# Substitutions in a minibinder against a deazaflavin-dependent oxidoreductase

The target is a deazaflavin-dependent oxidoreductase (nitroreductase family) from Actinomycetes.

Target sequence: MPMPRAFRSLSRVLNPVVRPLAGRLPPLALVHHTGRRTGRAYSTPVMAFPTGAGWVIALAYGSDVQWLRNAEHAGGADLTRAGRRHRAAALRRVPAAEAAGLLPAWARAVMRLADVRDYLVLTPA

Starting binder sequence: PLSPEELREAFRELYDSAEPMYDMLLRRFERYLRESGGRADREEVELIADALSNMRDTMALFRRLGYEQQ

Co-folded model of the target and the binder:
């Protein structure tokens, strides 16, 4: 299991006090998504890296997370990064080999060391 | 907007969240270097070392902002 205990600390970035900062402190960002059953708005901190056409997100906890299911159900999500909110009209799961070419070299090396295998590409509307 | 105390709390939480991640990455890096027997790709080693150094410096800033007098 890549990264089980070290990423328990990422749950602390969901603290209501920290969440507003996540959208302002790259590589942290917020994914805005709507609950499939409730219709309520949620925001979830993630790490997002800019690409030429959008952003790549490293899925440190794997791809089986609720925010991703909500975003895929809605056909998109919004992303707040560096203090700006962006509309991401498309989400695409990509293999690690493709993501490696999209990440900054430092991020690619760190993600390989951390054994992160799941990635998502977001493309603006 | 966050009050000064809410900002300090946020930076404390950021530091507390980053510290175990940094420790895990550092341990994996040391293991990688040890297991490579000196044959690790020099460019990759330098990228990881630089990233860990940047993480350490960022954590020091979070510690200062969260745990020191404002």
């Amino acid at each position: 299991m890549p990264m089980p205990r070290a990423f328990r600390s990422l749950s602390r970035v969901l603290n209501p006090v920290v969440r507003p900062l996540a959208g302002r402190l790259p590589p942290l960002a917020l994914v805005h998504h709507t609950g499939r059953r409730t219709g309520r708005a949620y925001s979830t901190p993630v790490m997002a890296f800019p690409t030429g056409a959008g952003w790549v997100i490293a899925l440190a906890y794997g791809s089986d997370v609720q925010w991703l299911r909500n975003a895929e159900h809605a056909g998109g999500a919004d992303l707040t990064r560096a203090g700006r909110r962006h509309r991401a009209a498309a989400l695409r799961r990509v293999p690690a080999a493709e993501a490696a070419g999209l990440l900054p070299a430092w991020a690619r090396a760190v993600m390989r060391l951390a054994d992160v295998r799941d990635y998502l590409v977001l493309t603006p509307a | 907007p966050l009050s000064p105390e809410e900002l300090r709390e946020a930076f404390r939480e950021l530091y507390d969240s980053a510290e175990p991640m940094y420790d895990m990455l550092l341990r994996r890096f040391e293991r990688y270097l040890r297991e490579s027997g000196g044959r690790a790709d020099r460019e990759e080693v330098e990228l990881i070392a630089d990233a860990l150094s940047n993480m350490r410096d960022t954590m020091a800033l979070f510690r200062r902002l969260g745990y020191e007098q404002q």

Every structure and every effect on binding described here is a computational prediction, not a measurement.

Variant 1. The starting design is the first reference. Ile48Thr changes a residue in the binder's second helix that rests against target Ala109. The variant is expected to be a much weaker binder, and it has no reliable docked position. Threonine is smaller and more polar than isoleucine, so it probably covers this nonpolar spot poorly.

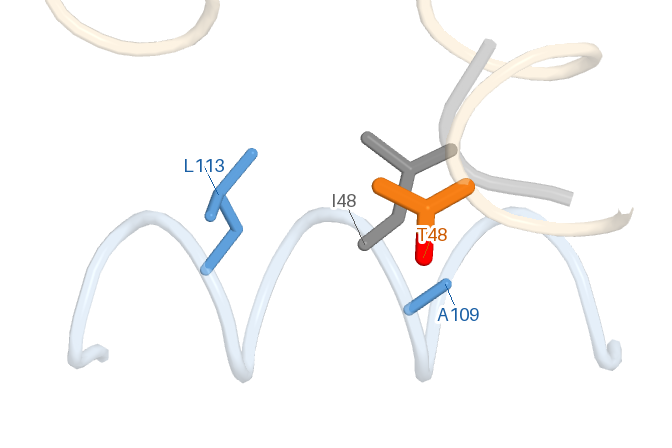
Ile48Thr near target Ala109 and Leu113, with the old side chain in gray, the new one in orange and target residues in blue. These views use one predicted model apiece and draw its polar contacts as dashes; the description keeps to bonds found in a majority of the models.

Variant 2. Leu2Trp alters a binder loop residue lying against target Leu21, and Phe29Tyr alters a first-helix residue that grazes target Leu113. Predicted binding is essentially unchanged, so the reference stays. Trp2 reaches target Val17, Pro20 and Leu21, while Tyr29 remains marginal. The wider contact brings no evident gain.

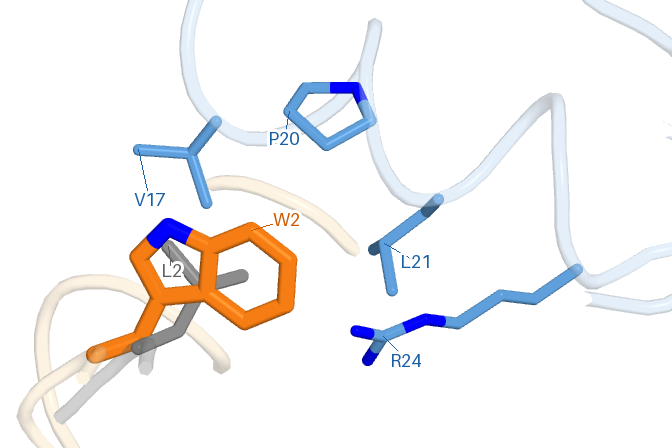
Leu2Trp beside target Val17, Pro20, Leu21 and Arg24.

Variant 3. Met24Phe and Leu25Phe sit in the binder's first helix, where Met24 brushes target Met3 and Leu25 nestles against target Val110, Leu113 and Ala114. A weaker binder is expected, and the pair is dropped. The complex cannot be modelled with confidence. Adjacent rigid rings may crowd the surface, though either could be responsible.

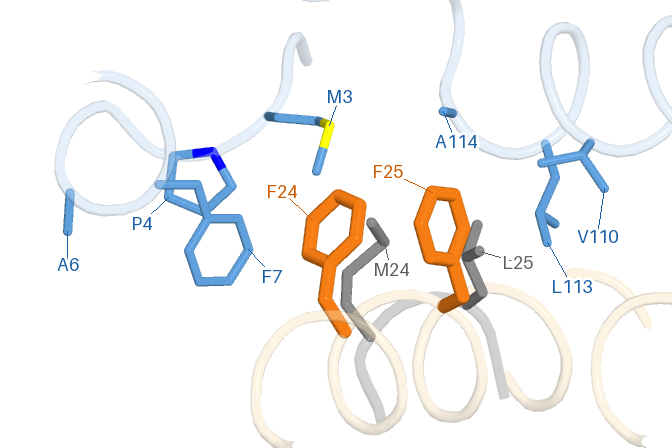
Met24Phe and Leu25Phe with target Met3, Phe7, Val110, Leu113 and Ala114.

Variant 4. Leu14Ile and Leu47Met replace binder leucines that contact target Val18 and Ala105, respectively. This variant is expected to bind more weakly, and its placement is uncertain. Both substitutions preserve nonpolar character, which suggests that shape matters at one or both sites.

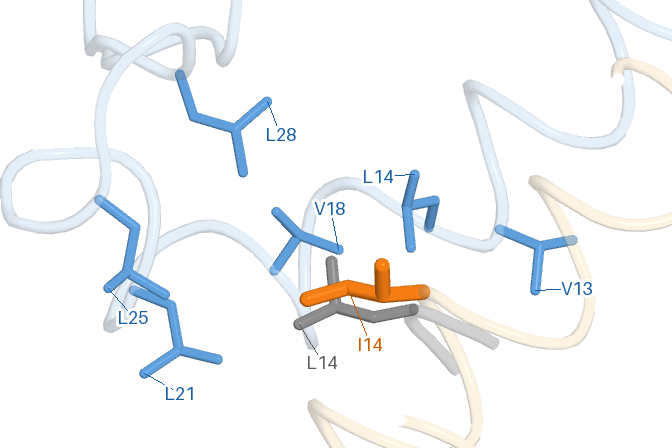
Leu14Ile among target Val18, Leu21, Leu25 and Leu28.

Variant 5. Glu6Phe replaces a binder residue at the fringe of target Val17, while Leu47Asn replaces the leucine against target Ala105. The prediction is a weaker binder with no dependable pose. A polar amide may suit the nonpolar surface at Ala105 badly, but its effect cannot be separated from that of Phe6.

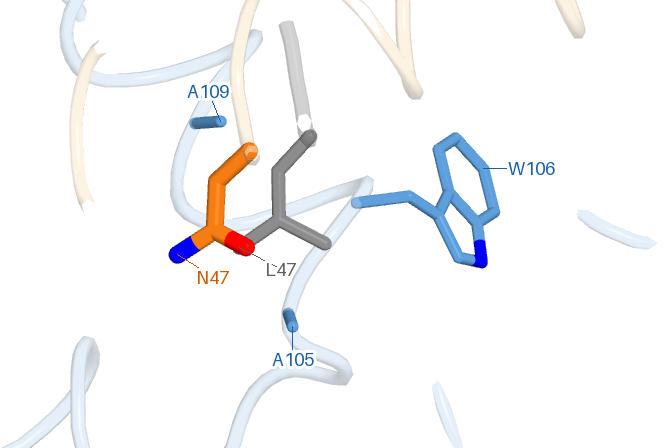
Leu47Asn near target Ala105, Trp106 and Ala109.

Variant 6. Ala10Arg and Leu14Arg lie a turn apart in the first helix, where Ala10 meets target Val17 and Leu21, and Leu14 meets target Val18. Binding is expected to weaken, and no convincing complex emerges. Long, charged side chains are probably costly to bury against this hydrophobic stretch.

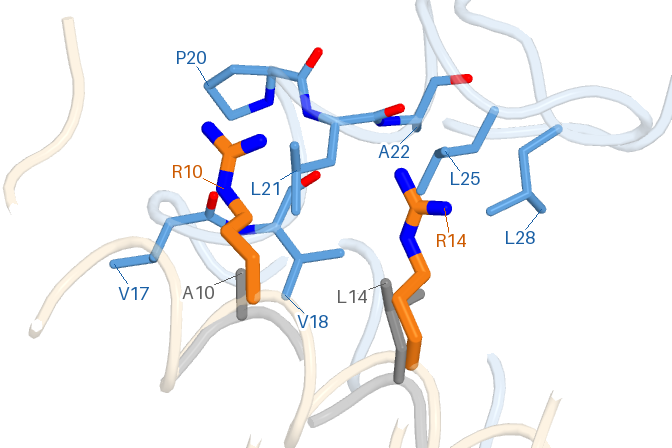
Ala10Arg and Leu14Arg, overlaid on the reference pose, near target Val17, Val18 and Leu21.

Variant 7. Glu6Asp shortens the side chain that skims target Val17. Arg28Leu removes a binder arginine that lies against target Leu113 and Ala114 and hydrogen-bonds to their backbone. The result is expected to be a far weaker binder, with no trustworthy pose. Leucine's side chain cannot make those bonds, a plausible cause, although Asp6 may contribute.

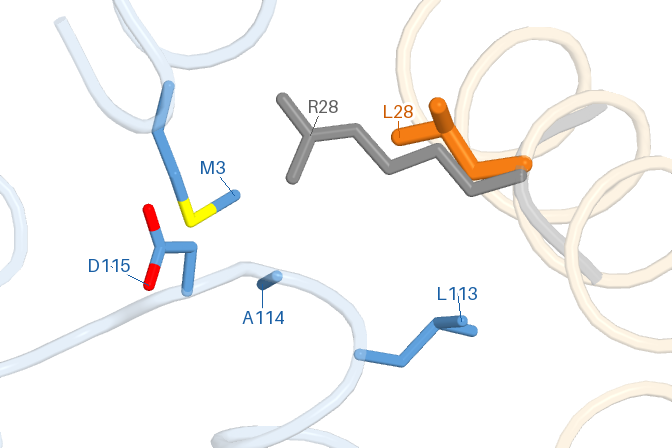
Arg28Leu, overlaid on the reference pose, near target Leu113, Ala114 and Asp115.

Variant 8. Glu9Phe and Leu14Phe put rings at binder positions touching target Val17 and Val18, respectively. The variant is predicted to be a weaker binder and is not placed reliably. Extra hydrophobic bulk is apparently not enough, perhaps because the rings fit this loop poorly.

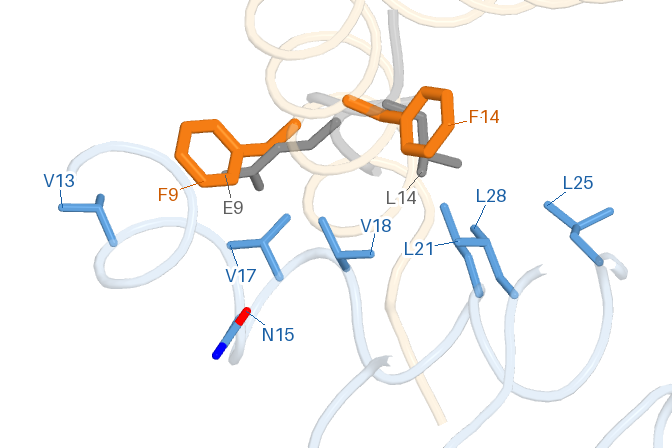
Glu9Phe and Leu14Phe around target Val17, Val18 and Leu21.

Variant 9. Ser17Val changes a first-helix residue with no persistent target contact, and Ala51Phe enlarges a second-helix residue that only just reaches target Trp106 and Val110. This is expected to be a stronger binder, and it becomes the reference. Phe51 now packs against both residues, while Val17 lightly touches target Leu10 and Leu14. Binder Ala10 loses target Leu21, and Arg28 no longer packs against target Ala114. The ring probably fills space that alanine left empty, though valine may share the credit.

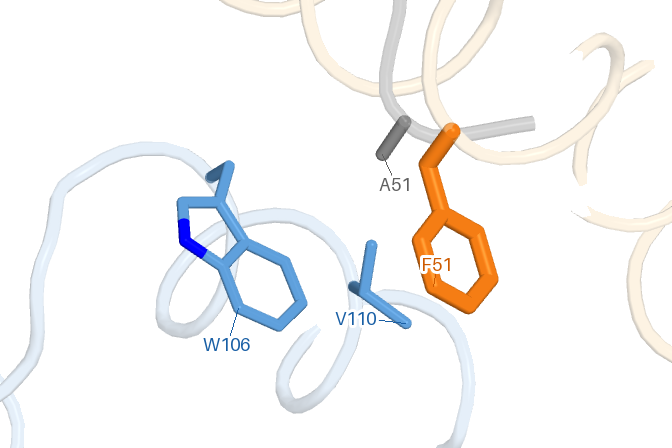
Ala51Phe beside target Trp106 and Val110.

Variant 10. Glu13Gln alters a binder residue that now touches target Asn15 and hydrogen-bonds to its backbone. Leu25Ala trims the side chain against target Leu113 and Ala114. Expected binding falls sharply, and the docking becomes uncertain. Alanine could leave a hydrophobic gap, but the lost charge at position 13 may also matter.

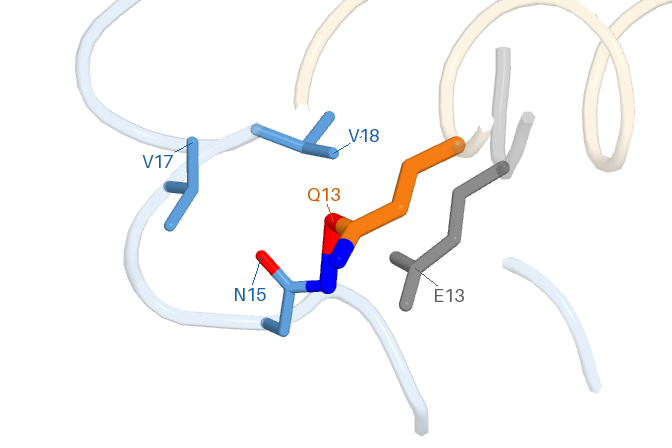
Glu13Gln near target Asn15, Val17 and Val18.

Variant 11. Glu13Met replaces the same partner of target Asn15, and Arg28Trp replaces the arginine bonded to the backbone of target Leu113 and Ala114. A much weaker binder is expected, without a credible pose. Both substitutions trade charged hydrogen-bonding groups for largely nonpolar ones, which probably sacrifices polar anchoring.

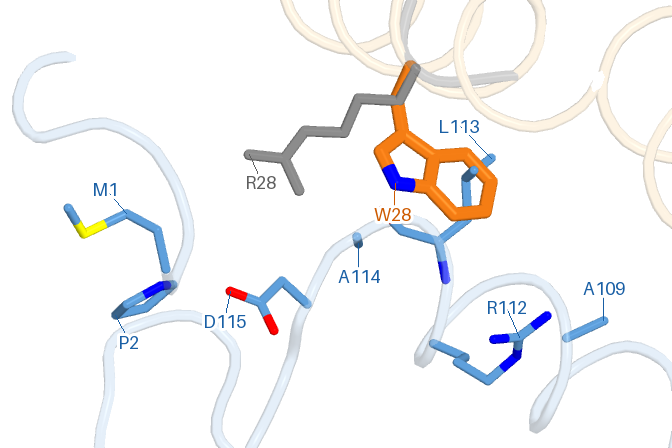
Arg28Trp, overlaid on the reference pose, near target Arg112, Leu113, Ala114 and Asp115.

Variant 12. Met21Ile changes a first-helix residue lying against target Met3 and Phe7. The variant is expected to be a stronger binder and takes over as the reference. Ile21 contacts target Ala6 and Phe7, while binder Pro20 loses its contact with Phe7. A compact, less flexible side chain may sit more snugly on this target helix.

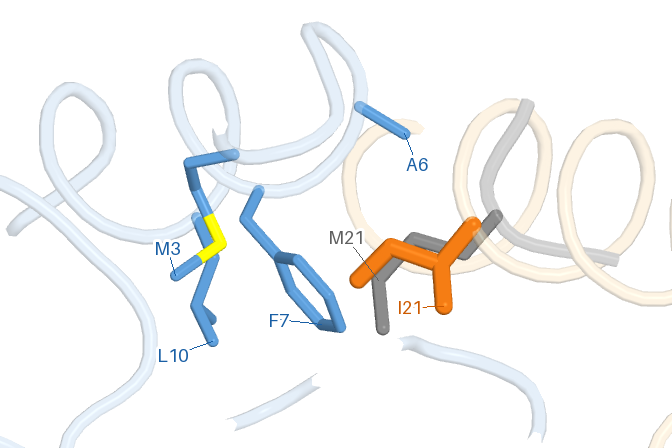
Met21Ile with target Met3, Ala6, Phe7 and Leu10.

Variant 13. Phe11Tyr and Ala18Tyr alter first-helix residues that have no consistent contact with the target. Together they are expected to give a stronger binder, and both pass into the new reference. Tyr11 reaches target Leu21, and Tyr18 reaches target Leu28. Binder Glu9 gains contact with target Val17, and binder Leu14 with target Leu21. Glu13 exchanges its hydrogen bond to target Asn15 for a salt bridge with target Arg12. Broader coverage of the leucines may explain the gain, but neither tyrosine is tested alone.

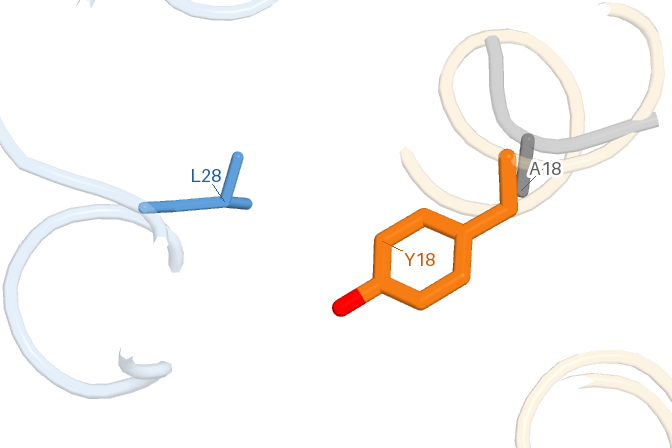
Ala18Tyr beside target Leu28.

Variant 14. Ile21Trp enlarges the binder residue against target Ala6, Phe7 and Leu10, and Leu25Phe enlarges the one against target Val110, Leu113 and Ala114. This variant is expected to be a far weaker binder. Trp21 trades Ala6 for target Met47, Phe25 loses Leu113, and the binder shifts. Its Glu6 and Glu9 leave target Val17, and Tyr11 leaves target Leu21. The added bulk seems to displace the first helix.

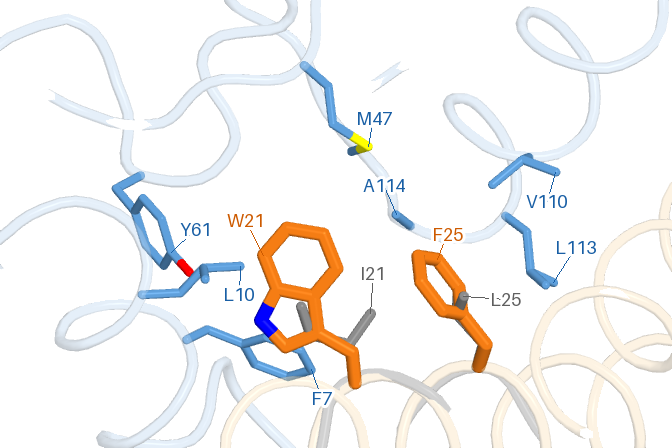
Ile21Trp and Leu25Phe among target Phe7, Leu10, Met47, Val110, Leu113 and Ala114.

Variant 15. Glu13Gln neutralizes the binder residue that pairs with target Arg12 and touches target Val18. Val17Ser changes one that contacts target Leu10 and Arg12 and makes a backbone hydrogen bond to target Ser9. Weaker binding is expected. Gln13 keeps Val18 and bonds to target Asn15, but the salt bridge is gone. Ser17 keeps the backbone bond and rests on Ser9, giving up Leu10 and Arg12. Binder Leu2, Glu6 and Tyr11 also lose contacts. Lost charge pairing and looser packing could both contribute.

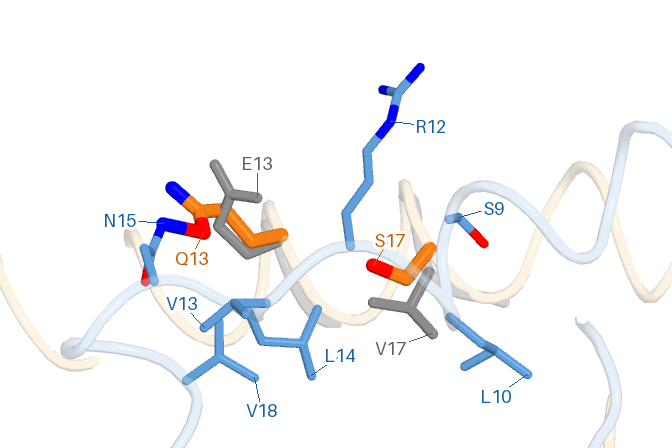
Glu13Gln and Val17Ser near target Ser9, Leu10, Arg12, Asn15 and Val18.

Variant 16. Glu13Gln is now made alone, at the residue contacting target Arg12 and Val18. The variant is expected to be a weaker binder than the reference. Gln13 again bonds to target Asn15 and keeps Val18, which binder Ala10 now touches too. However, Arg12 loses its salt bridges to both position 13 and binder Asp16, along with its contact with binder Val17. The negative charge appears to hold this cluster together.

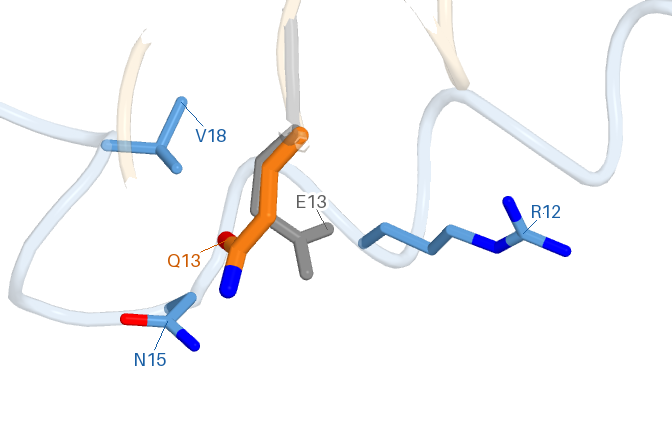
Glu13Gln with target Arg12, Asn15 and Val18.

Variant 17. Glu13Gln, at the partner of target Arg12 and Val18, is combined with Val17Leu, at the binder residue meeting target Ser9, Leu10 and Arg12. The expectation is a weaker binder, so the reference stands. Neither new residue holds a lasting contact. Binder Asp16 loses target Arg12, and Glu6 loses target Val17. Leucine evidently does not compensate for the missing charge, though its own effect is unresolved.

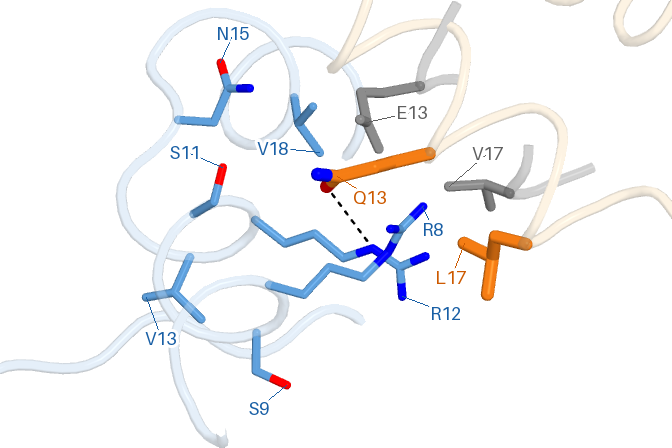
Glu13Gln and Val17Leu near target Ser9, Arg12, Asn15 and Val18.

The best design overall is variant 13, which carries Phe11Tyr, Ser17Val, Ala18Tyr, Met21Ile and Ala51Phe. It is expected to be a much stronger binder than the starting design, and its interface is modelled with confidence.

Final binder sequence: PLSPEELREAYRELYDVYEPIYDMLLRRFERYLRESGGRADREEVELIADFLSNMRDTMALFRRLGYEQQ

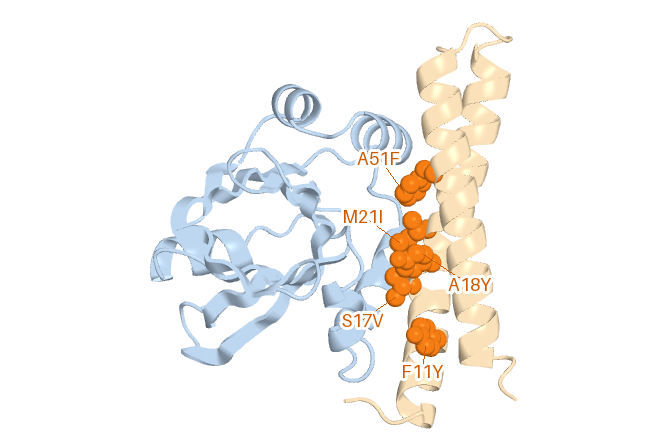
The final complex, with the target in pale blue, the binder in pale orange and side chains that differ from the start as orange spheres.

For this target, the predictions favor closely fitted nonpolar side chains supported by charged anchors. On the binder's first helix, Tyr11, Leu14 and Tyr18 cover target Val18, Leu21, Leu25 and Leu28, while compact Val17 and Ile21 fit the helix bearing target Ala6, Phe7 and Leu10. Binder Leu25, Leu47, Ile48 and Phe51 cover the target helix from Ala105 to Ala114. Among the anchors, binder Glu13 and Asp16 pair with target Arg12, Glu44 pairs with target Arg112, and Arg28 bonds to the backbone of target Leu113 and Ala114.

The predictions favor adding rings where there is unused room, as at binder positions 18 and 51, and disfavor them at the already packed positions 14, 21 and 25. They also argue against polar or charged residues at 10, 14, 47 and 48, shrinking Leu25, replacing Arg28 and neutralizing Glu13. Only Ile48Thr, Met21Ile and Glu13Gln are tested singly, so the other preferences are less certain.